# Nanobody contacts on a helical surface of a YCII-related protein

A largely nonpolar surface offers few charges or hydrogen-bonding side chains to hold a binder in register, so much depends on shape. The site on this YCII-related domain-containing protein from Duganella guangzhouensis posed that problem, with phenylalanines, prolines and small residues surrounding a lysine. All structures and binding outcomes here were computed, and none was tested experimentally.

Target sequence: MTRVTFLARRSVMPTTKYVLFYKPDPAAFPKAGALFPSHVAHFSAFREQGRLISFGAFADLVGHGSMGIFPSKADAEEFVKNDPFVKEGIVATHEIREWTDSVG

Starting nanobody: QVQLQESGGGLVQPGGSLRLSCAASGSTSGILLMGWYRQAPGKQRELVAAIVDSGNTDYADSVKGRFTISRDNAKNTVYLQMNSLKPEDTAVYYCTAIELRNFRQYWGQGTQVTVSS

A model of the two together, with the target as the first chain:
């Protein structure tokens, strides 16, 4: 631990966020094309409502998956519940972790 | 920007074969999934086949065993080998490509396949 790590920056307060990790099922992933417009509509709606901070894919999407950052656990949970990629088995597993955003 | 160019459509008799090609050009490095959809007159566009860059595939039930999708990653080209063609395969076939980093889906202009005596 360093002195910088423990000192809050002037004018910046740490916030609590929730990180959703998706791991795809590689065998099911070719089905993503048919569901892609509905998946995009899903995360776009959450973004427009202020319920999703960021969402994206790792460079090796099939091997490493994707992640989203949410302002609340409830938003992350509702996102998973209604995501076409989860409902249709494109996403094999998911995990939500609480995350302290040290820069805001 | 990704542009998709289909080729290989045409008129064929029942039981015949055609091979469709779709070449992707432009900023193609982020394309993960390519595929074919088709639309018959008066019907909705439907999935025919899809392939990811790792080689995994998916097919509509109506074409399994008759159609084969393949991909040449070096040429950024996807192929649809269509065997044992039936009149119900008559449709405009559209190539699609999905780029996941910017969440964009691209479509070709379509190529007509007609299966008729």
């Amino acid at each position: 631990m360093t002195r910088v790590t423990f000192l809050a920056r002037r004018s910046v307060m740490p916030t609590t966020k929730y990180v959703l990790f998706y791991k795809p099922d590689p065998a099911a992933f070719p089905k993503a094309g048919a569901l892609f417009p509905s998946h995009v509509a899903h995360f776009s709606a959450f973004r427009e409502q202020g319920r999703l901070i960021s969402f994206g894919a790792f460079a090796d999407l099939v091997g490493h998956g994707s992640m989203g950052i949410f302002p609340s656990k409830a938003d992350a949970e509702e996102f998973v519940k209604n995501d076409p990629f989860v409902k249709e088995g494109i996403v094999a597993t998911h995990e939500i972790r609480e995350w302290t955003d040290s820069v805001g | 920007q990704v542009q998709l160019q289909e080729s290989g459509g045409g008129l064929v008799q029942p039981g015949g074969s055609l091979r469709l090609s779709c070449a992707a050009s432009g900023s193609t490095s982020g394309i993960l999934l390519m595929g074919w959809y088709r639309q018959a007159p008066g019907k909705q566009r439907e999935l025919v086949a899809a392939i990811v860059d790792s080689g995994n595939t998916d097919y509509a039930d109506s074409v399994k065993g008759r159609f084969t999708i393949s991909r040449d990653n070096a040429k950024n080209t996807v192929y649809l080998q269509m065997n044992s063609l039936k009149p119900e395969d008559t449709a405009v076939y559209y190539c699609t490509a999905i780029e996941l980093r910017n969440f964009r889906q691209y479509w070709g202009q379509g190529t007509q396949v007609t299966v008729s005596s």

Numbering is sequential along each chain and follows no antibody scheme. Every mutation was in the nanobody, and each mutant was built from and compared with the incumbent, the best design up to that point.

## CDR2 and its neighboring loops

Mutant 1 combined L to I at position 33, V to L at 52 and D to N at 58, and was predicted to bind more weakly than the starting design. All three original residues lay against target P30, with V52 also reaching target F29 and D58 target K31. The mutant could not be placed reliably, leaving its contacts unknown.

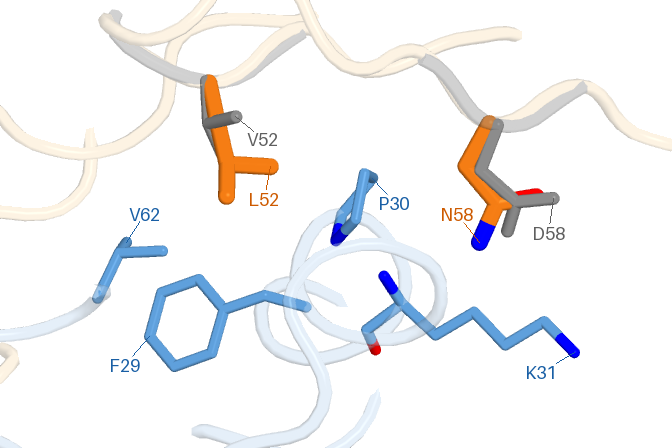
D to N at 58 and V to L at 52, overlaid on the earlier pose near target F29, P30 and K31, with old side chains gray, new ones orange and target residues blue. In every panel, a dashed line is a polar contact in that particular model; some don't hold up in repeat predictions, and the text doesn't count them.

Mutant 2, with V to Y at position 52, T to I at 57 and L to M at 100, came out behind in the prediction. Binder L100 had rested on target F29 and L61, while T57 only grazed target P30. No dependable pose emerged, though tyrosine may have been too bulky beside target F29 and P30.

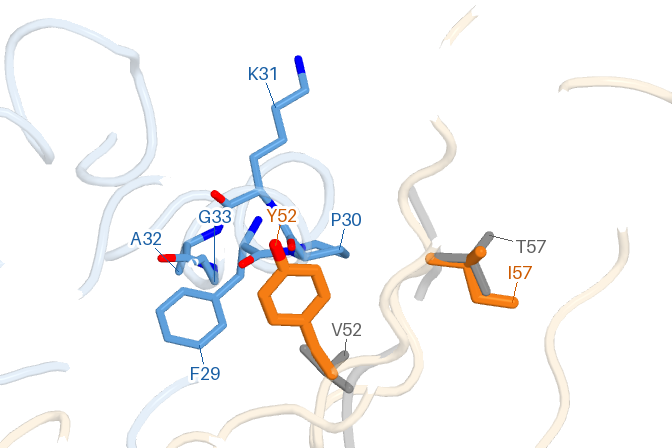
V to Y at 52 and T to I at 57, overlaid on the earlier pose near target F29 and P30.

Changing L to F at position 32, D to K at 58 and F to L at 103 (mutant 3) was predicted to weaken binding. Binder F103 had covered target F36, F43, F55 and G56. The new arrangement was uncertain, but a lysine near target K31 could have introduced repulsion.

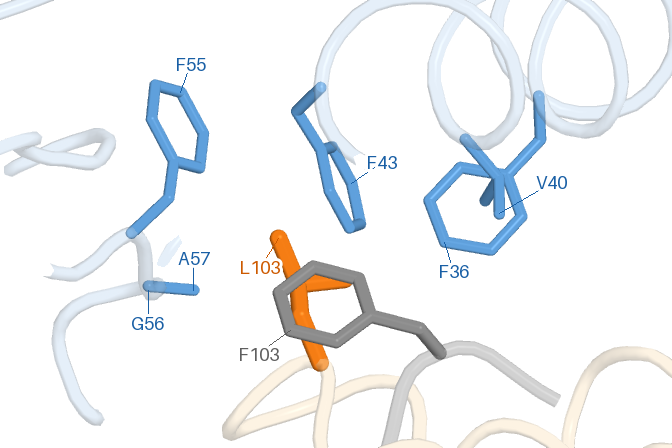
F to L at 103 beside target F36, F43 and F55.

Mutant 4 carried L to F at position 32, L to T at 33 and D to Y at 58, and underperformed in silico. It altered both CDR1 leucines, which had covered target F29, P30 and L61, and yielded no trustworthy pose. The starting design remained the incumbent.

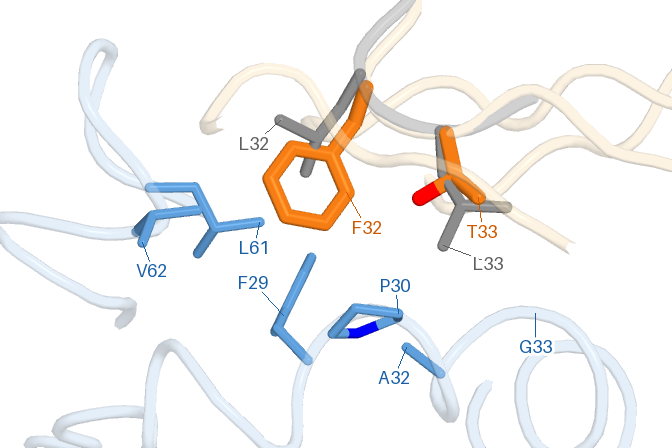
L to F at 32 and L to T at 33, overlaid on the earlier pose near target F29, P30 and L61.

## CDR3, CDR1 and the target's phenylalanines

Mutant 5, with V to L at position 52, T to F at 57 and F to V at 103, was predicted to bind far more tightly. Binder L52 stayed on target F29 and P30, F57 brushed target A27 and P30, and V103 retained only target F36. Elsewhere, binder Y37 gained target G33, L47 gained target K31 and Q105 gained target F36, while I98 lost target G33 and L100 lost target L61.

The smaller residue at 103 may have let the framework settle against the helix, although no mutation was tested alone. All three were carried forward in the new incumbent, where binder D58 formed a salt bridge with target K31.

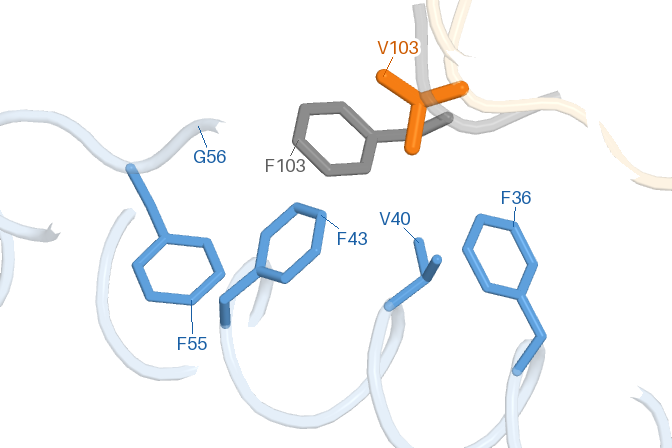
F to V at 103 beside target F36, F43 and F55.

Mutant 6 (L to T at position 32, I to L at 98, R to T at 104) fell far behind in the prediction. Binder L32 had contacted target F29 and L61, and I98 target F36. Threonine offers less nonpolar surface than leucine, a plausible cost that the unresolved pose could not confirm.

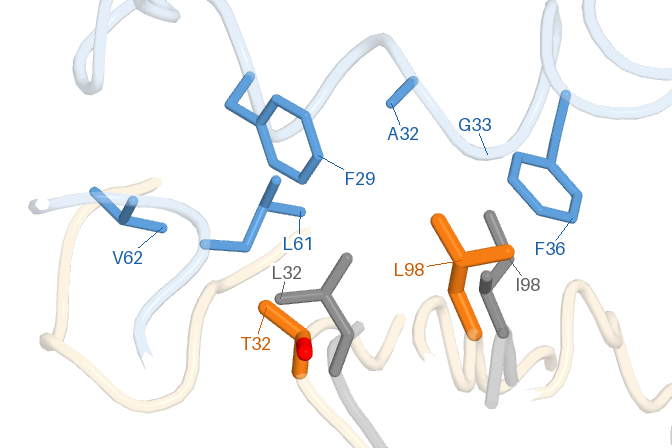
I to L at 98 and L to T at 32 near target F29, F36 and L61.

Together, L to I at position 33, S to T at 54 and R to E at 104 (mutant 7) were predicted to weaken binding greatly. Binder I33 met target F29 instead of P30, T54 pressed on target V62, and E104 stayed marginal to target F36. The salt bridge disappeared, as did the contact of binder Y37 with target G33. Isoleucine branches nearer the backbone than leucine and may have shifted the fit.

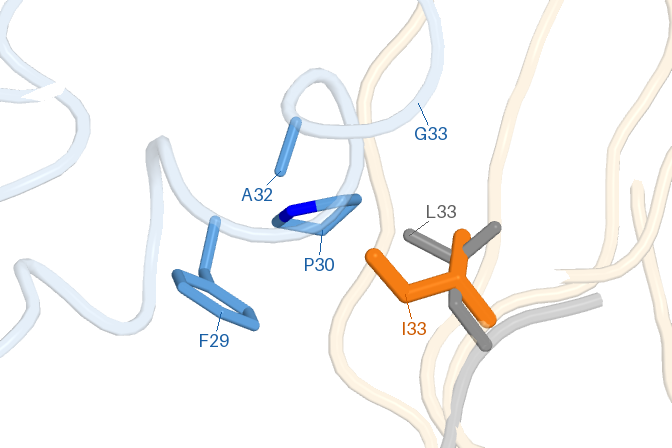
L to I at 33 beside target F29 and P30.

Mutant 8 introduced L to M at position 33, D to E at 58 and L to V at 100, and underperformed badly in silico. Glutamate preserved the charge facing target K31 but lengthened the side chain, while methionine put a more flexible group at target P30. No reliable pose showed which mattered.

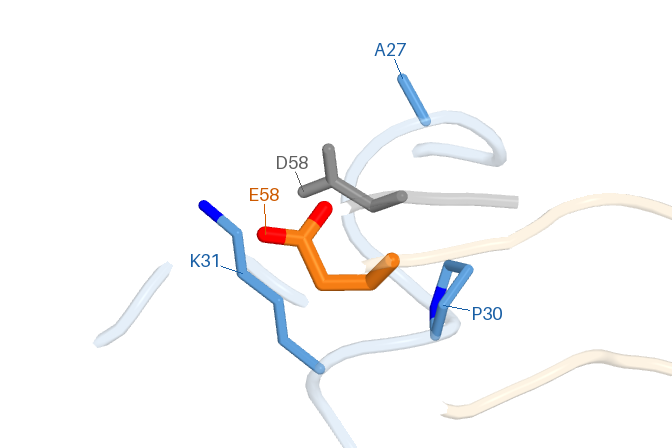
D to E at 58 beside target P30 and K31.

Much weaker binding was predicted for mutant 9, which had F to T at position 57, I to V at 98 and V to L at 103. The two CDR3 mutations reshaped side chains that had rested on target F36. The model gave no settled placement, suggesting that staying aliphatic was no guarantee of fit.

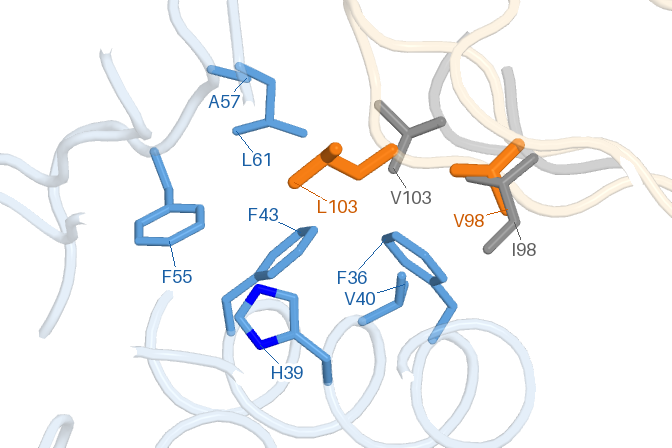
V to L at 103 and I to V at 98 near target F36 and V40.

## The rim and center of the CDR2 face

Mutant 10, with N to Q at position 56, F to I at 57 and R to S at 104, came out far behind in the prediction. The replaced residues had only skimmed the target, N56 and F57 near target P30 and R104 near target F36. Those light contacts did not explain the loss, and the new pose was uncertain.

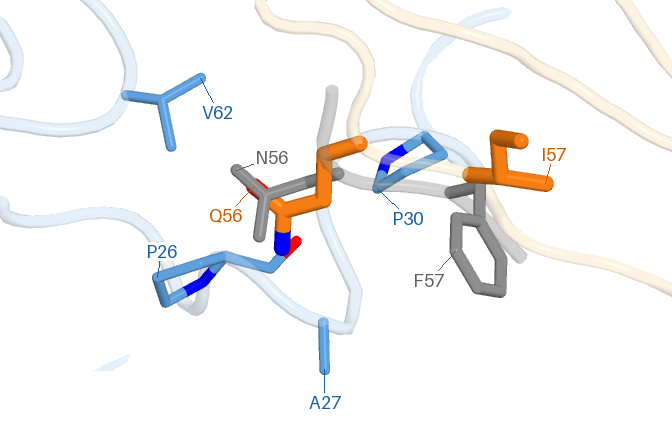
N to Q at 56 and F to I at 57 near target P26, A27 and P30.

Mutant 11 paired L to R at position 32 with L to Y at 52 and D to Q at 58, and was predicted to bind much more weakly. Both leucines on target F29 gave way to larger, more polar residues, and the charge opposite target K31 was removed. No credible placement was found.

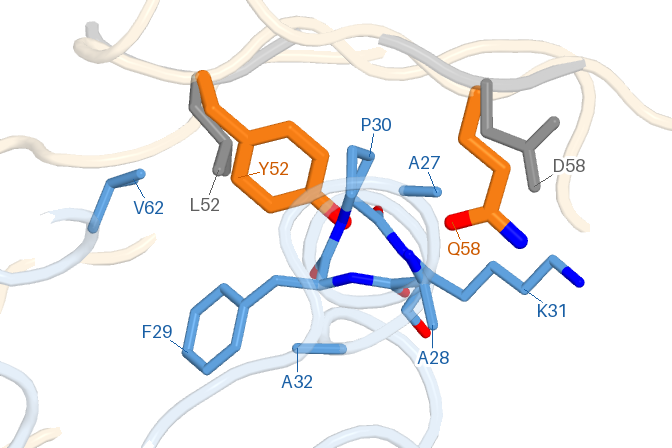
L to Y at 52 and D to Q at 58, overlaid on the earlier pose near target F29, P30 and K31.

With D to G at position 58, V to S at 103 and R to A at 104, mutant 12 underperformed by a wide margin in silico. Its binding mode was unresolved, but the shorter side chains probably left target P30, K31 and F36 less covered.

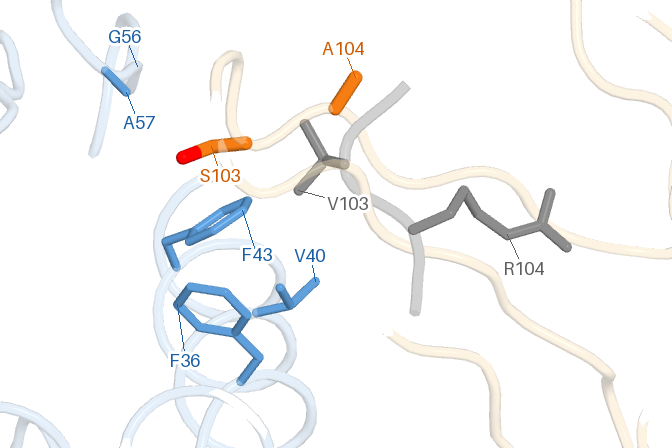
V to S at 103 and R to A at 104 near target F36.

The combination of L to A at position 33, N to T at 56 and F to D at 57 (mutant 13) was predicted to weaken binding sharply. All three positions had bordered target P30. Lost nonpolar surface there was a possible cause, though the mutant could not be positioned with confidence.

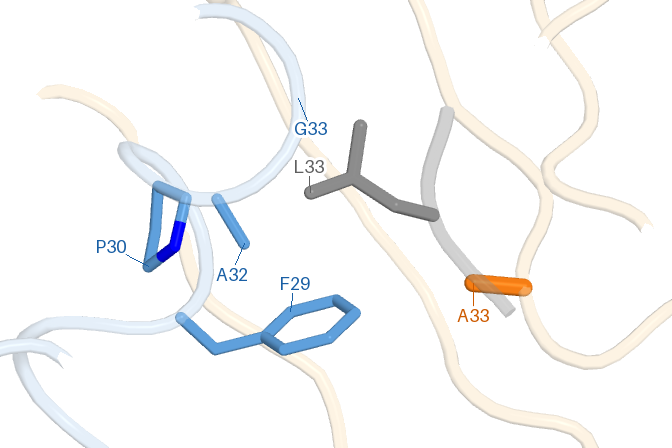
L to A at 33 beside target F29 and P30.

Mutant 14 (L to F at position 33, I to V at 98, L to T at 100) also finished far behind in the prediction. It added bulk at target P30 and trimmed the side chain on target F36, while L100 had been only at the edge of target A57. The pose was too uncertain to separate these effects.

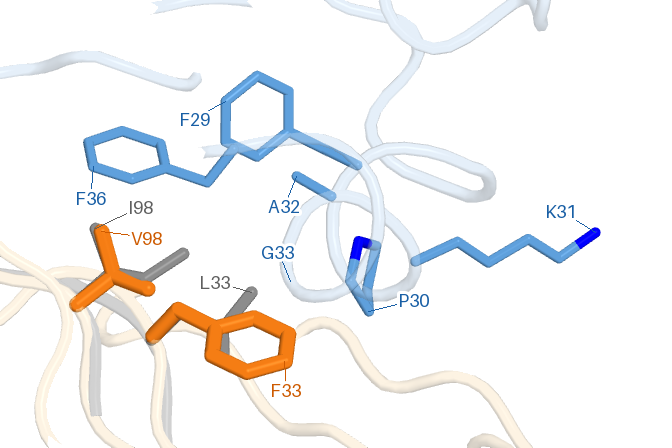
L to F at 33 and I to V at 98, overlaid on the earlier pose near target P30 and F36.

## The CDR2 turn and the aromatic patch

Mutant 15, with N to S at position 56, F to T at 57 and V to F at 103, was predicted to bind far more weakly. It restored the starting residues at 57, near target P30, and at 103, on target F36, and gave no reliable pose. Keeping binder L52 was thus not enough in this setting.

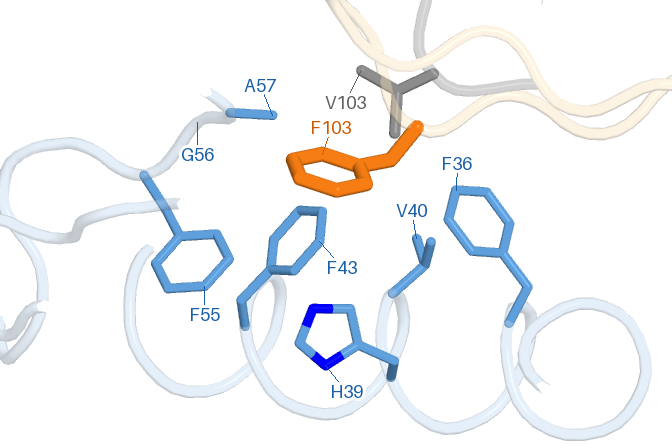
V to F at 103 beside target F36, F43 and F55.

Mutant 16 brought A to V at position 50, L to I at 52 and S to V at 54, and underperformed heavily in silico. Binder A50 and L52 had both lain on target P30, where added branching near the backbone may have caused crowding. The new contacts could not be determined.

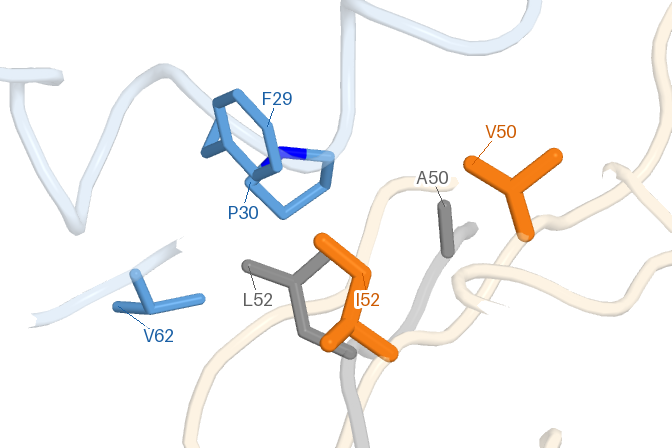
L to I at 52 and A to V at 50 near target F29 and P30.

Mutant 17, with L to E at position 52, S to G at 54 and V to F at 103, came out behind in the prediction. Binder F103 spread across target F36, H39, F43, F55 and G56, but G54 made no stable contact and E52 put a charge against nonpolar target F29 and P30. Binder L32 lost target L61, and Y37 and L47 changed partners along the helix. The wider aromatic contact apparently did not offset these changes.

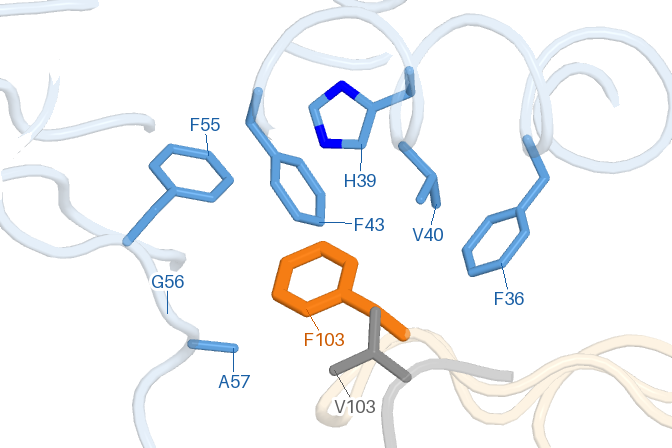
V to F at 103 beside target F36, H39, F43 and F55.

Mutant 18 combined S to T at position 54, D to N at 58 and R to E at 104, and outperformed the incumbent in silico. Binder T54 firmed up the contact with target V62, and E104 remained peripheral. N58 stayed on target P30 and K31 but exchanged the salt bridge for a hydrogen bond to the backbone of target A27, which an amide can donate and a carboxylate cannot.

All three mutations were carried forward. Mutant 7 had shared those at 54 and 104, so its opposite outcome pointed to a cost of I33, a benefit of N58, or both.

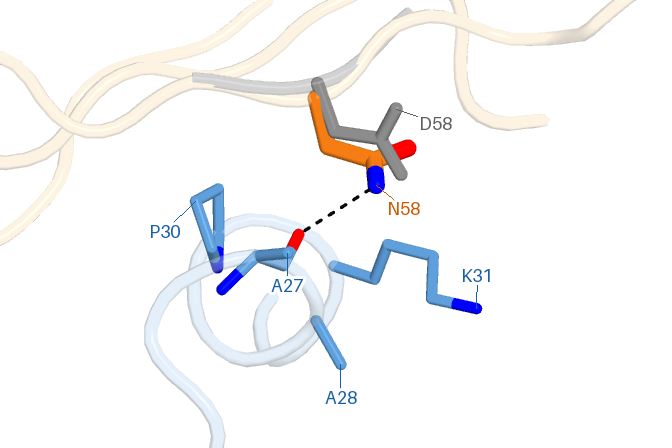
D to N at 58 beside target A27, P30 and K31.

Mutant 19, with L to I at position 33, F to T at 57 and I to V at 98, was predicted to bind much more weakly than this new incumbent. Binder I33 added target A32, V98 added target G33 and V103 reached target V40, while T57 remained marginal. However, binder Y37 lost target G33, T54 lost target V62 and N56 lost target P26, suggesting that local gains came with a loosened CDR2 edge.

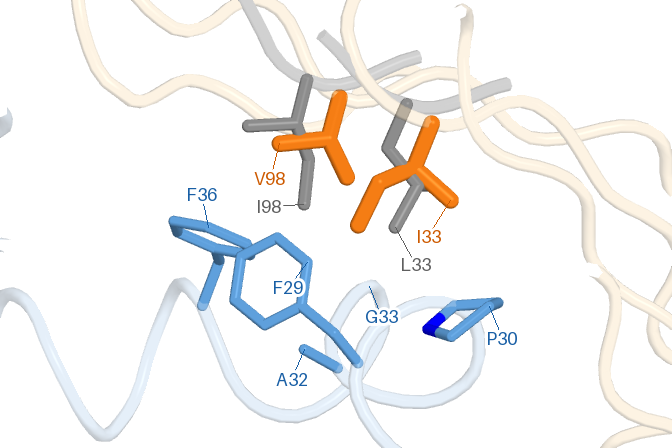
L to I at 33 and I to V at 98 near target P30, A32, G33 and F36.

## The interface as a whole

Mutant 18 was the best design overall. It came out far ahead of the starting nanobody in the prediction, with a moderately confident interface, and differed by L52, T54, F57, N58, V103 and E104.

Final nanobody: QVQLQESGGGLVQPGGSLRLSCAASGSTSGILLMGWYRQAPGKQRELVAAILDTGNFNYADSVKGRFTISRDNAKNTVYLQMNSLKPEDTAVYYCTAIELRNVEQYWGQGTQVTVSS

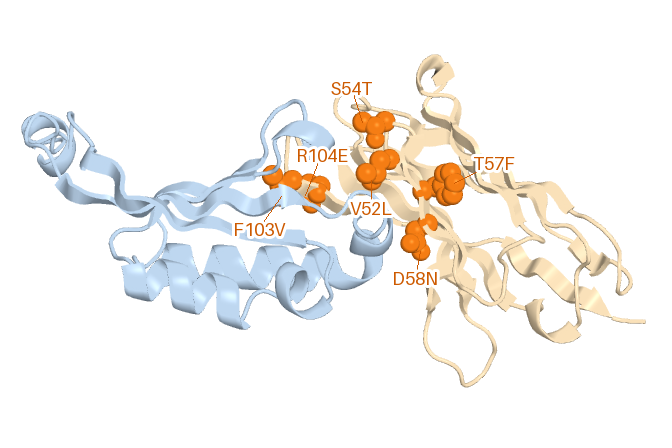
The final complex, with the target pale blue, the binder pale orange and side chains that differ from the start as orange spheres.

The predictions favored aliphatic cover for target F29, P30 and L61, supplied by binder L32, L33, A50 and L52. On target F36 they favored binder I98 and a compact V103. Polar groups fitted best where they met target backbone, with binder N58 bonding to A27, Y37 to A34 and Q105 to G33. At the edges, binder T54 covered target V62, N56 target P26 and L47 target K31, and no salt bridge to that lysine was required.

The predictions disfavored every mutant that replaced binder L32, L33 or I98, put tyrosine or glutamate at 52, enlarged V103, or removed F57 despite its slight contact. Because mutations always came in groups, these are preferences among combinations rather than effects proven for single residues.